Editing a minibinder against a bacterial carrier domain

The surface covered by this binder was mostly helical. It held a nonpolar patch of leucine, methionine and isoleucine, interspersed with serines and bordered by an arginine and several acidic side chains. It belonged to our target, a bacterial carrier domain-containing protein, of which the sequence here may represent a single domain.

Target sequence: MTAPSADILRNDVDEIIRRIRPDFKGEIKDADRLREDIGLDSLHAMELLSAVTEKYELDVDIEEVQEVKTVGDVVNFLTTTMG

Starting binder, with 64 residues: MDKEEKIAELIDELIEAINGYEIYAKLLKSSSDDPESRRRYRKIMRFTEYLIDELADELEELAQ

The two are predicted to dock like this:
Amino acid sequence: MTAPSADILRNDVDEIIRRIRPDFKGEIKDADRLREDIGLDSLHAMELLSAVTEKYELDVDIEEVQEVKTVGDVVNFLTTTMG
Amino acid sequence: MDKEEKIAELIDELIEAINGYEIYAKLLKSSSDDPESRRRYRKIMRFTEYLIDELADELEELAQ
């Protein structure tokens, strides 16, 4: 599978976050922390992981994403995994 | 973050994960004619189960 560009991945990630947290207001920024800034709890994080891995047909373990803390980290993880 | 604050954070995360697992387990039981949803629910439950195990291990290490 050819990896989408980082811009495309970021738009996809933003869309999924908005779906999981439709009440979130404000701009989503690369530096926003998923838990502390966006407000994703552990279930939200698993929903995000499930949605991105389903969309791009990825097979990842939760252990591989432990260091993913920000929106930008999600995009970087995706580019690395699909690259 | 000190040890007791980290333990409290891990307990909160563990409770969130267990509650999420139960939500999706109920959805799985009620989705008999929707194989795509059932696959998605099972995947989320597997991720959540792994997270629960990892959090429990981390708590055990901190609680020496």
């Amino acid at each position: 599978m050819t990896a989408p560009s980082a811009d495309i991945l970021r738009n996809d990630v933003d869309e999924i976050i908005r779906r999981i947290r439709p009440d979130f207001k404000g701009e989503i920024k690369d530096a926003d922390r998923l838990r502390e800034d966006i407000g994703l709890d552990s279930l939200h994080a698993m929903e995000l992981l499930s949605a991105v891995t389903e969309k791009y047909e990825l097979d990842v373990d939760i252990e591989e994403v432990q260091e993913v803390k920000t929106v930008g980290d999600v995009v970087n993880f995706l580019t690395t995994t699909m690259g | 973050m000190d040890k007791e604050e980290k333990i409290a954070e891990l307990i909160d995360e563990l409770i969130e994960a267990i509650n999420g697992y139960e939500i999706y387990a109920k959805l799985l039981k009620s989705s008999s004619d929707d194989p795509e949803s059932r696959r998605r629910y099972r995947k989320i439950m597997r991720f959540t189960e792994y997270l629960i195990d990892e959090l429990a291990d981390e708590l055990e290490e901190l609680a020496q």

Every structure and every effect on binding that I describe came from computation, with no experiment behind it.

The binder met the target with two helices. On helix 1, Glu13 and Glu16 formed salt bridges with target Arg35, Glu16 also hydrogen-bonded to target Ser42, and Tyr24 lay against target Leu43 and Glu47. On helix 2, Ile44, Phe47 and Leu51 together covered target Met46, Leu49 and Ser50, while Tyr50 reached target Ile62. Each design was made from, and compared with, the best one so far, which I call the parent sequence.

The first design combined Y24F with D53S, and the pair was predicted to disfavor binding. Phenylalanine kept the ring of binder Tyr24 but lacked the hydroxyl for its hydrogen bond to target Glu47. Binder Asp53, on helix 2, had made no lasting contact. The design could not be placed reliably on the target, so the missing hydroxyl was only a suspect, and the starting binder remained the parent sequence.

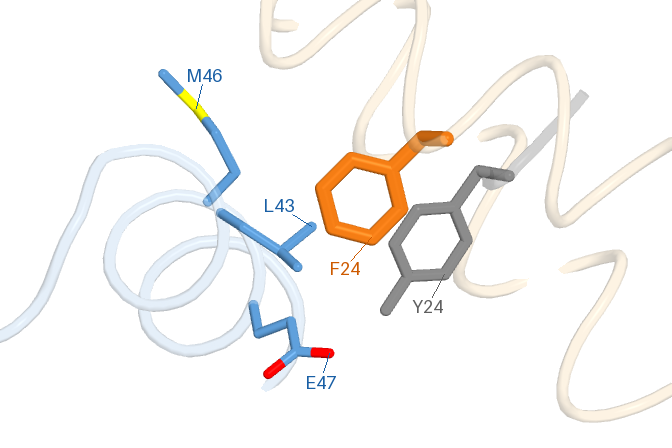
Y24F is shown beside target Leu43, Met46 and Glu47, with the old side chain in gray, the new one in orange and the target's residues in blue. Here and below, any dashes link polar atoms that lie close in one sampled model; the text counts only contacts that most of the models share.

With Y50H, the prediction was that the binder might well hold the target far more avidly. On helix 2, histidine rested against target Ile62 as tyrosine had, and the only new feature was that binder Glu54 came near the similarly charged target Glu63. A smaller polar ring may have suited this acidic edge, but these contacts did not explain so large a gain. Y50H was carried forward.

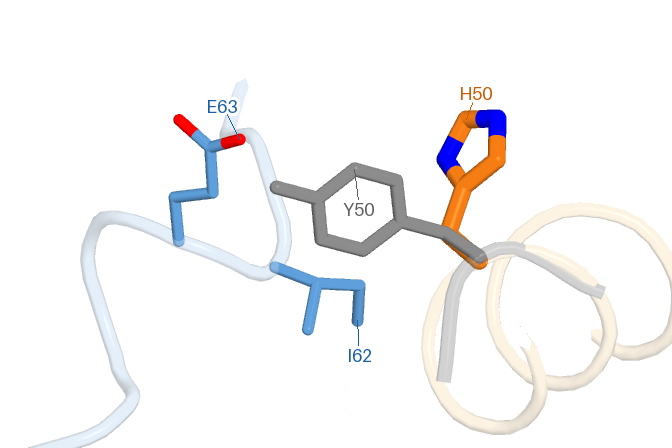
Y50H is shown with target Ile62 and Glu63.

Due to F47I and T48L, the modelled interaction was severely undermined. In the parent sequence, Phe47 spread across target Met46, Leu49, Ser50 and Ile62, while its helix 2 neighbor Thr48 only grazed target Leu43 and Met46. No dependable complex emerged. Isoleucine may have covered less surface than the flat ring, or leucine may have crowded the interface. Neither edit was kept.

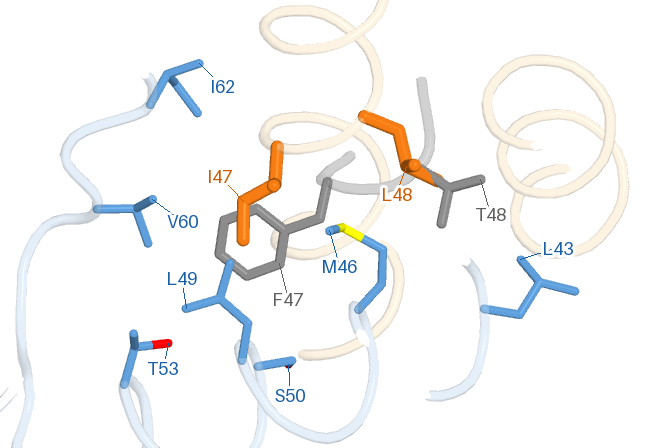
F47I and T48L are shown among target residues including Leu43, Met46, Leu49, Ser50 and Ile62.

As I read the prediction, E13D with Y24F was a large loss for binding. Binder Glu13 had leaned on target Arg35 and paired with its charge, while its backbone hydrogen-bonded to target Ser42. Aspartate offered the same charge with less reach, and position 24 again lost its hydroxyl. The binder's placement became uncertain, I could not divide the blame, and both edits were dropped.

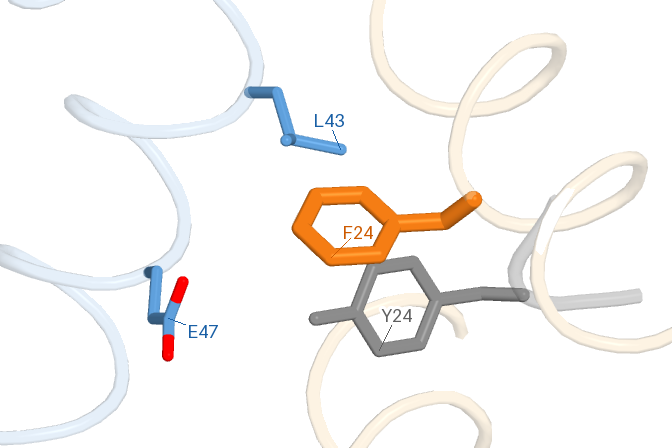
Y24F is shown with target Leu43 and Glu47.

The next design carried E16A and S30A, and it was computed to bind far more weakly than the parent sequence. Both sites lay on helix 1, where Ser30 had no regular partner. Glu16, however, had bridged to target Arg35 and hydrogen-bonded to both the side chain and backbone of target Ser42. An alanine side chain could do none of this, making E16A the likelier cause, although there was no trustworthy structure to check. The pair was discarded.

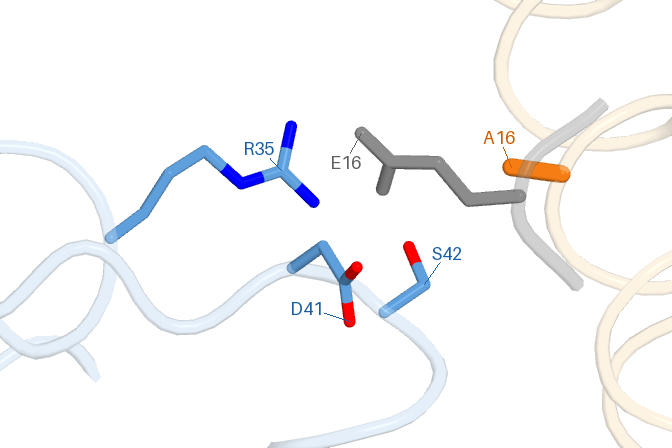
E16A is shown with target Arg35, Asp41 and Ser42.

My reading of the calculation was that R39K with L51I greatly weakened binding. On helix 2, binder Arg39 had formed a salt bridge with target Glu54, and Leu51 had sat against target Met46. The edits preserved charge and nonpolar character, yet no settled binding arrangement was found. Arginine's reach or leucine's shape may have mattered, and the parent sequence kept both.

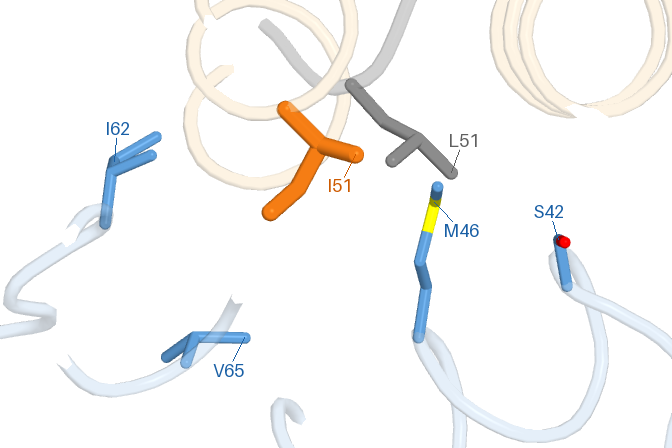
L51I is shown with target Ser42, Met46, Ile62 and Val65.

E16N and R39K, both within the binding region, were predicted to strongly disfavor binding. Asparagine could still form hydrogen bonds, but it lacked the length and charge with which binder Glu16 had engaged target Arg35. This design had no reliable placement and was set aside. The result echoed the one with alanine at position 16, though R39K, opposite target Glu54, could also have contributed.

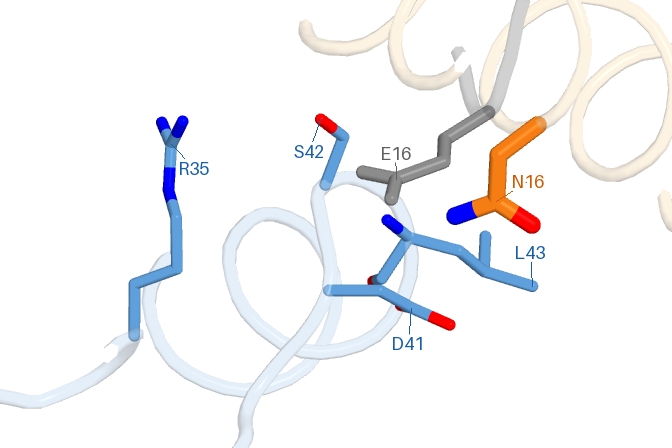
E16N is shown with target Arg35, Asp41, Ser42 and Leu43.

With Y24T alone, the binder was expected to hold the target far less avidly. Threonine offered a hydroxyl, but it was probably too short to cover target Leu43 and reach target Glu47 as tyrosine had. The bound arrangement was left unresolved, and binder Tyr24 stayed.

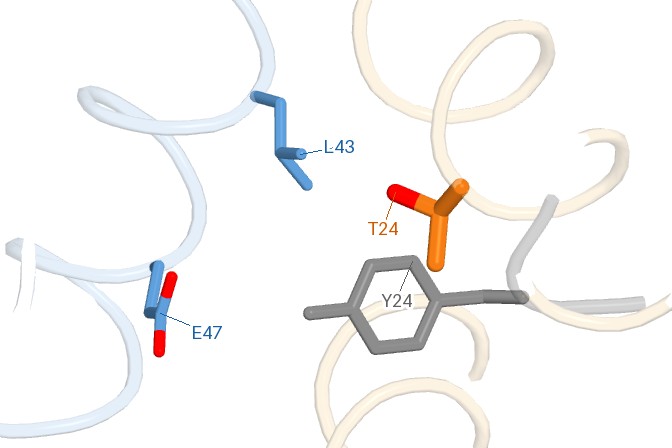
Y24T is shown with target Leu43 and Glu47.

Due to Y24K, the computed interaction was badly undermined. A lysine near target Glu47 could in principle have formed a salt bridge, but no convincing complex appeared. I inferred that a flexible, positive chain was a poor substitute for a rigid ring lying against target Leu43 and Glu47. The edit was not retained.

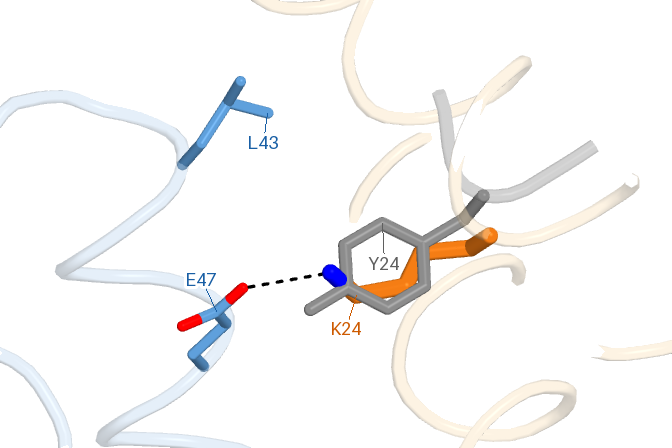
Y24K is shown with target Leu43 and Glu47.

The way I saw it, R38I with I44V was a large predicted loss for binding. Position 38, on helix 2, had no steady partner before or after. Binder Ile44 had brushed target Leu43, Glu47 and Ser50, whereas valine settled against Glu47, and the backbone of binder Glu13 lost its hydrogen bond to target Ser42. That distant change hinted at a shift in how the binder sat, which either edit could have caused. The parent sequence stood.

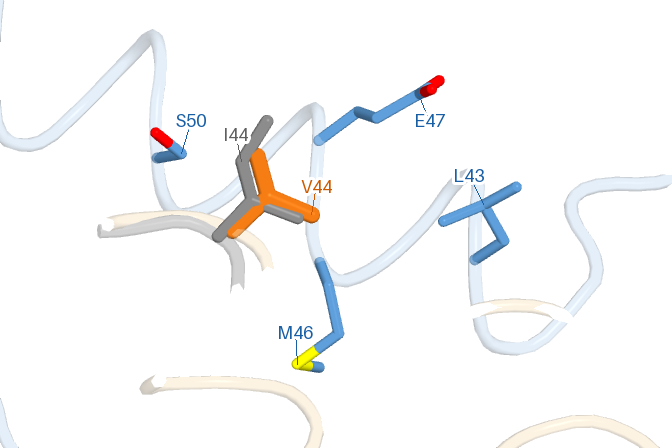
I44V is shown with target Leu43, Met46, Glu47 and Ser50.

F47W and T48K were evaluated together, and this binder was predicted to bind far more weakly than the parent sequence. Tryptophan enlarged the ring that had fitted the target's nonpolar patch, while lysine brought bulk and charge to a site facing target Leu43 and Met46. Either might have obstructed a close fit, but the complex was too uncertain to tell. Both edits were left behind.

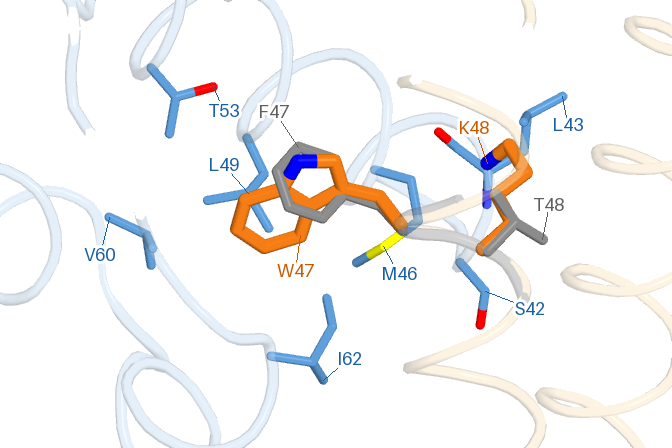
F47W and T48K are laid onto the earlier design's pose, near target residues including Leu43, Met46, Leu49 and Ile62.

Going by the calculation, Y24F by itself greatly weakened binding. The edit removed only the tyrosine's hydroxyl, and that was enough to leave the binder without a well-defined position. I took this as the clearest evidence that the hydrogen bond to target Glu47 mattered. Together with the threonine and lysine results, it suggested that binder Tyr24, which stayed, needed its ring to hold the hydroxyl in place.

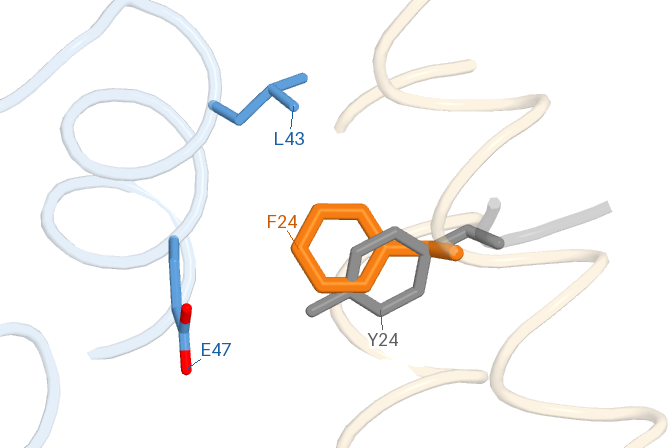
Y24F is shown beside target Leu43 and Glu47.

E13R, within the binding region of helix 1, was predicted to favor binding. It gave up the salt bridge to target Arg35 and put a positive charge near that arginine, while the backbone hydrogen bond to target Ser42 survived. These contacts did not account for the gain, though they suggested that this salt bridge was dispensable, perhaps because binder Glu16 also paired with Arg35. E13R joined Y50H in the parent sequence.

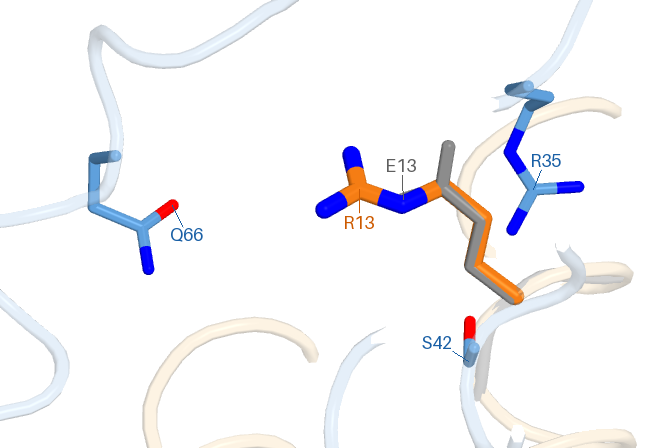
E13R is shown with target Arg35, Ser42 and Gln66.

With R40V and T48G, the binder was expected to hold the target more avidly. On helix 2, position 40 skimmed target Ser50 before and after, and glycine at 48 kept only a light touch on target Met46. The larger changes lay nearby. Binder Lys43 gained a salt bridge with target Glu54, binder Ile44 came against target Met46, and binder Phe47 exchanged target Met46 for Asp61. Smaller side chains may have let the helix settle differently, although neither edit was tested alone. Both were carried forward.

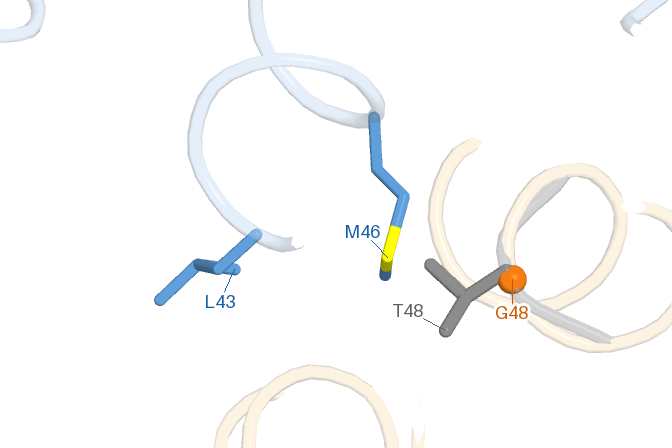
T48G is shown with target Leu43 and Met46.

Due to E36L, the modelled interaction was sharply undermined. Binder Glu36, on helix 2, had sat near the like charge of target Glu54, and leucine removed that apparent repulsion without finding a partner. Elsewhere, binder Phe47 moved from target Asp61 to Val60 and Val65, and binder His50 lost a hydrogen bond to Asp61 that was by then present in the parent sequence. Binder Glu16 also stopped pressing against target Ser42, and binder Glu9 approached the target's own Glu36. These shifts may have outweighed any local relief, and the edit was dropped.

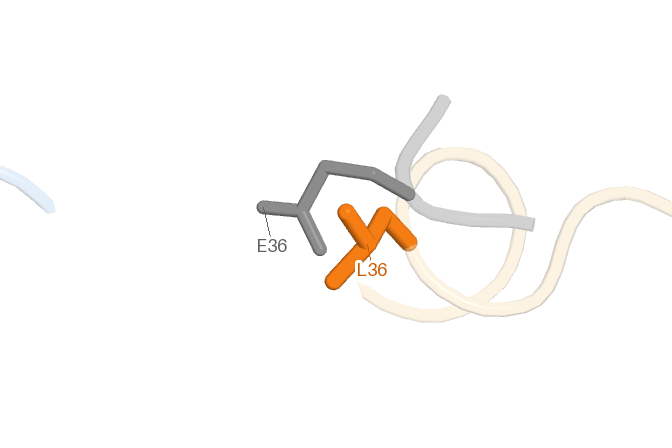
E36L is shown with no target residue close enough to be drawn.

To my eye, R13N with Y24F was a large computed loss for binding. In the parent sequence, Arg13 now lay against target Arg35, and Tyr24 still hydrogen-bonded to target Glu47. The new design had no credible placement and was not kept. Since Y24F had been so costly alone, this told me little about asparagine.

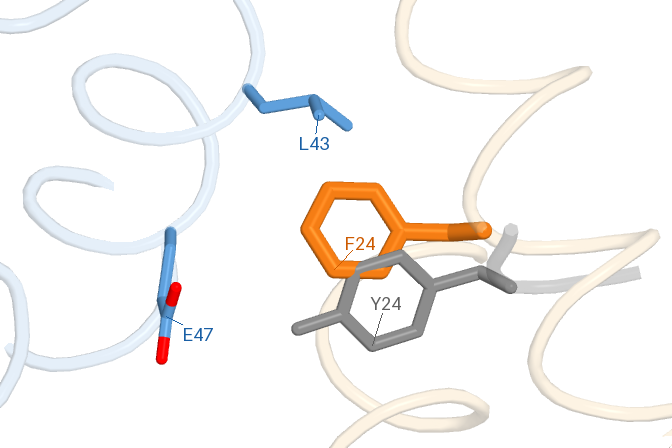
Y24F is shown near target Leu43 and Glu47.

S37K was evaluated next, and this binder was computed to bind far more weakly than the parent sequence. Neither serine nor lysine at this helix 2 position touched the target consistently, yet binder Phe47 lost its contact with target Asp61 and binder His50 lost its hydrogen bond there. The effect seemed indirect, and the contacts did not reveal how it arose. Ser37 stayed.

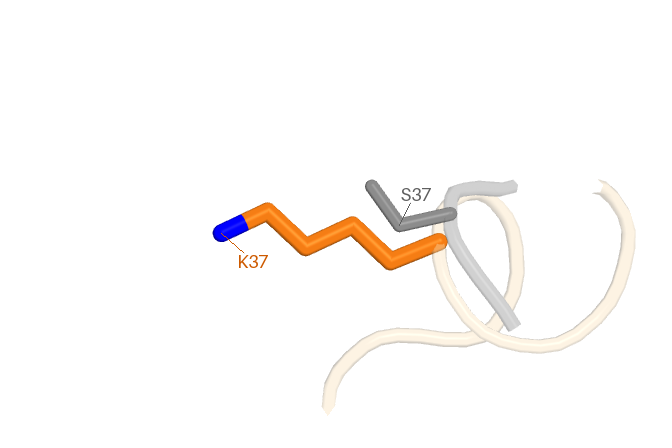
S37K is shown with no target residue near enough to appear.

My conclusion from the prediction was that R13N alone greatly weakened binding. Asparagine hydrogen-bonded to target Arg35 and kept the backbone bond to target Ser42, but it no longer lay against Arg35. On the other helix, binder Ile44 lost target Ser50, which binder Lys43 now touched, and binder Phe47 traded target Asp61 for Thr53. Arginine's long side chain may have supported a better overall fit, and it was retained.

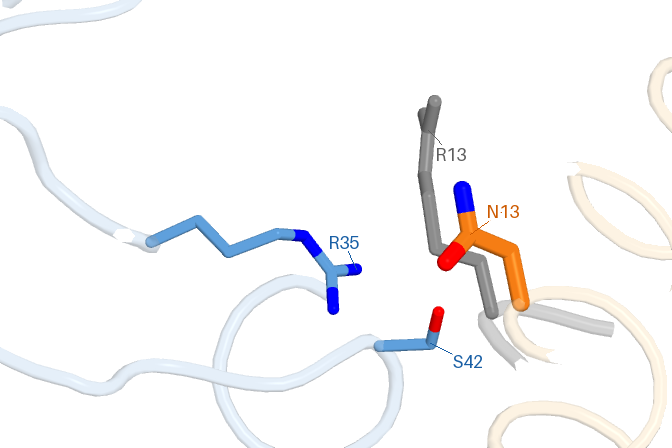
R13N is shown with target Arg35 and Ser42.

I44V and H50Y, within the binding region of helix 2, were predicted to strongly disfavor binding. Valine kept isoleucine's contacts with target Met46 and Ser50. Tyrosine still touched target Ile62 but lost histidine's hydrogen bond and close fit with target Asp61. Binder Phe47 also left Asp61, and binder Leu51 left Ile62. The earlier gain from Y50H pointed toward its reversal as a cause, but I44V had also appeared in another weaker design. Neither edit was kept.

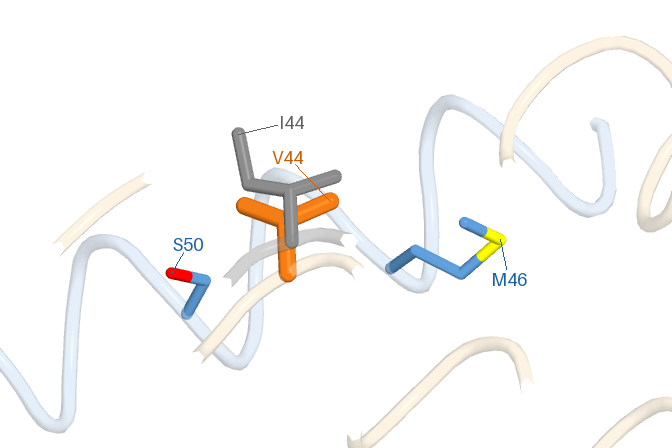
I44V is shown with target Met46 and Ser50.

The best design overall therefore carried E13R, R40V, T48G and Y50H. It was predicted to bind far better than the starting binder, and its interface was modelled with confidence.

Final sequence: MDKEEKIAELIDRLIEAINGYEIYAKLLKSSSDDPESRRVYRKIMRFGEHLIDELADELEELAQ

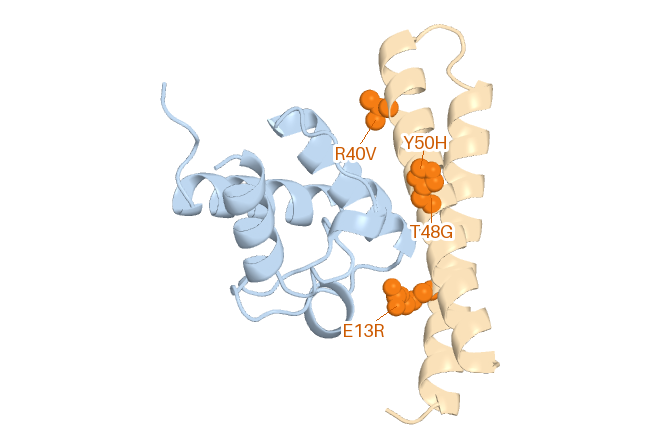
The whole final complex is shown with the target in pale blue, the binder in pale orange and the side chains that differ from the start as orange spheres.

So what did this target want from a binder? On helix 1, the predictions favored tyrosine at 24, with its ring against target Leu43 and its hydroxyl available to target Glu47. They favored arginine at 13 over glutamate or asparagine, despite the nearby target Arg35. Glutamate at 16, engaging target Arg35 and Ser42, also appeared important, though it was only changed alongside other positions.

On helix 2, the predictions favored histidine at 50, beside target Asp61 and Ile62. Paired edits more tentatively supported phenylalanine at 47, flanked by Ile44 and Leu51 over the nonpolar patch, and the combination of valine at 40 with glycine at 48. Binder Arg39 and Lys43 supplied positive charge opposite target Glu54.

The predictions argued against replacing binder Tyr24, reshaping position 47 while enlarging 48, or disturbing the fit around target Asp61, which loosened in several weaker designs. They also cautioned against assuming that every like-charge pair needed removing, or that a residue with no target contact was free to change.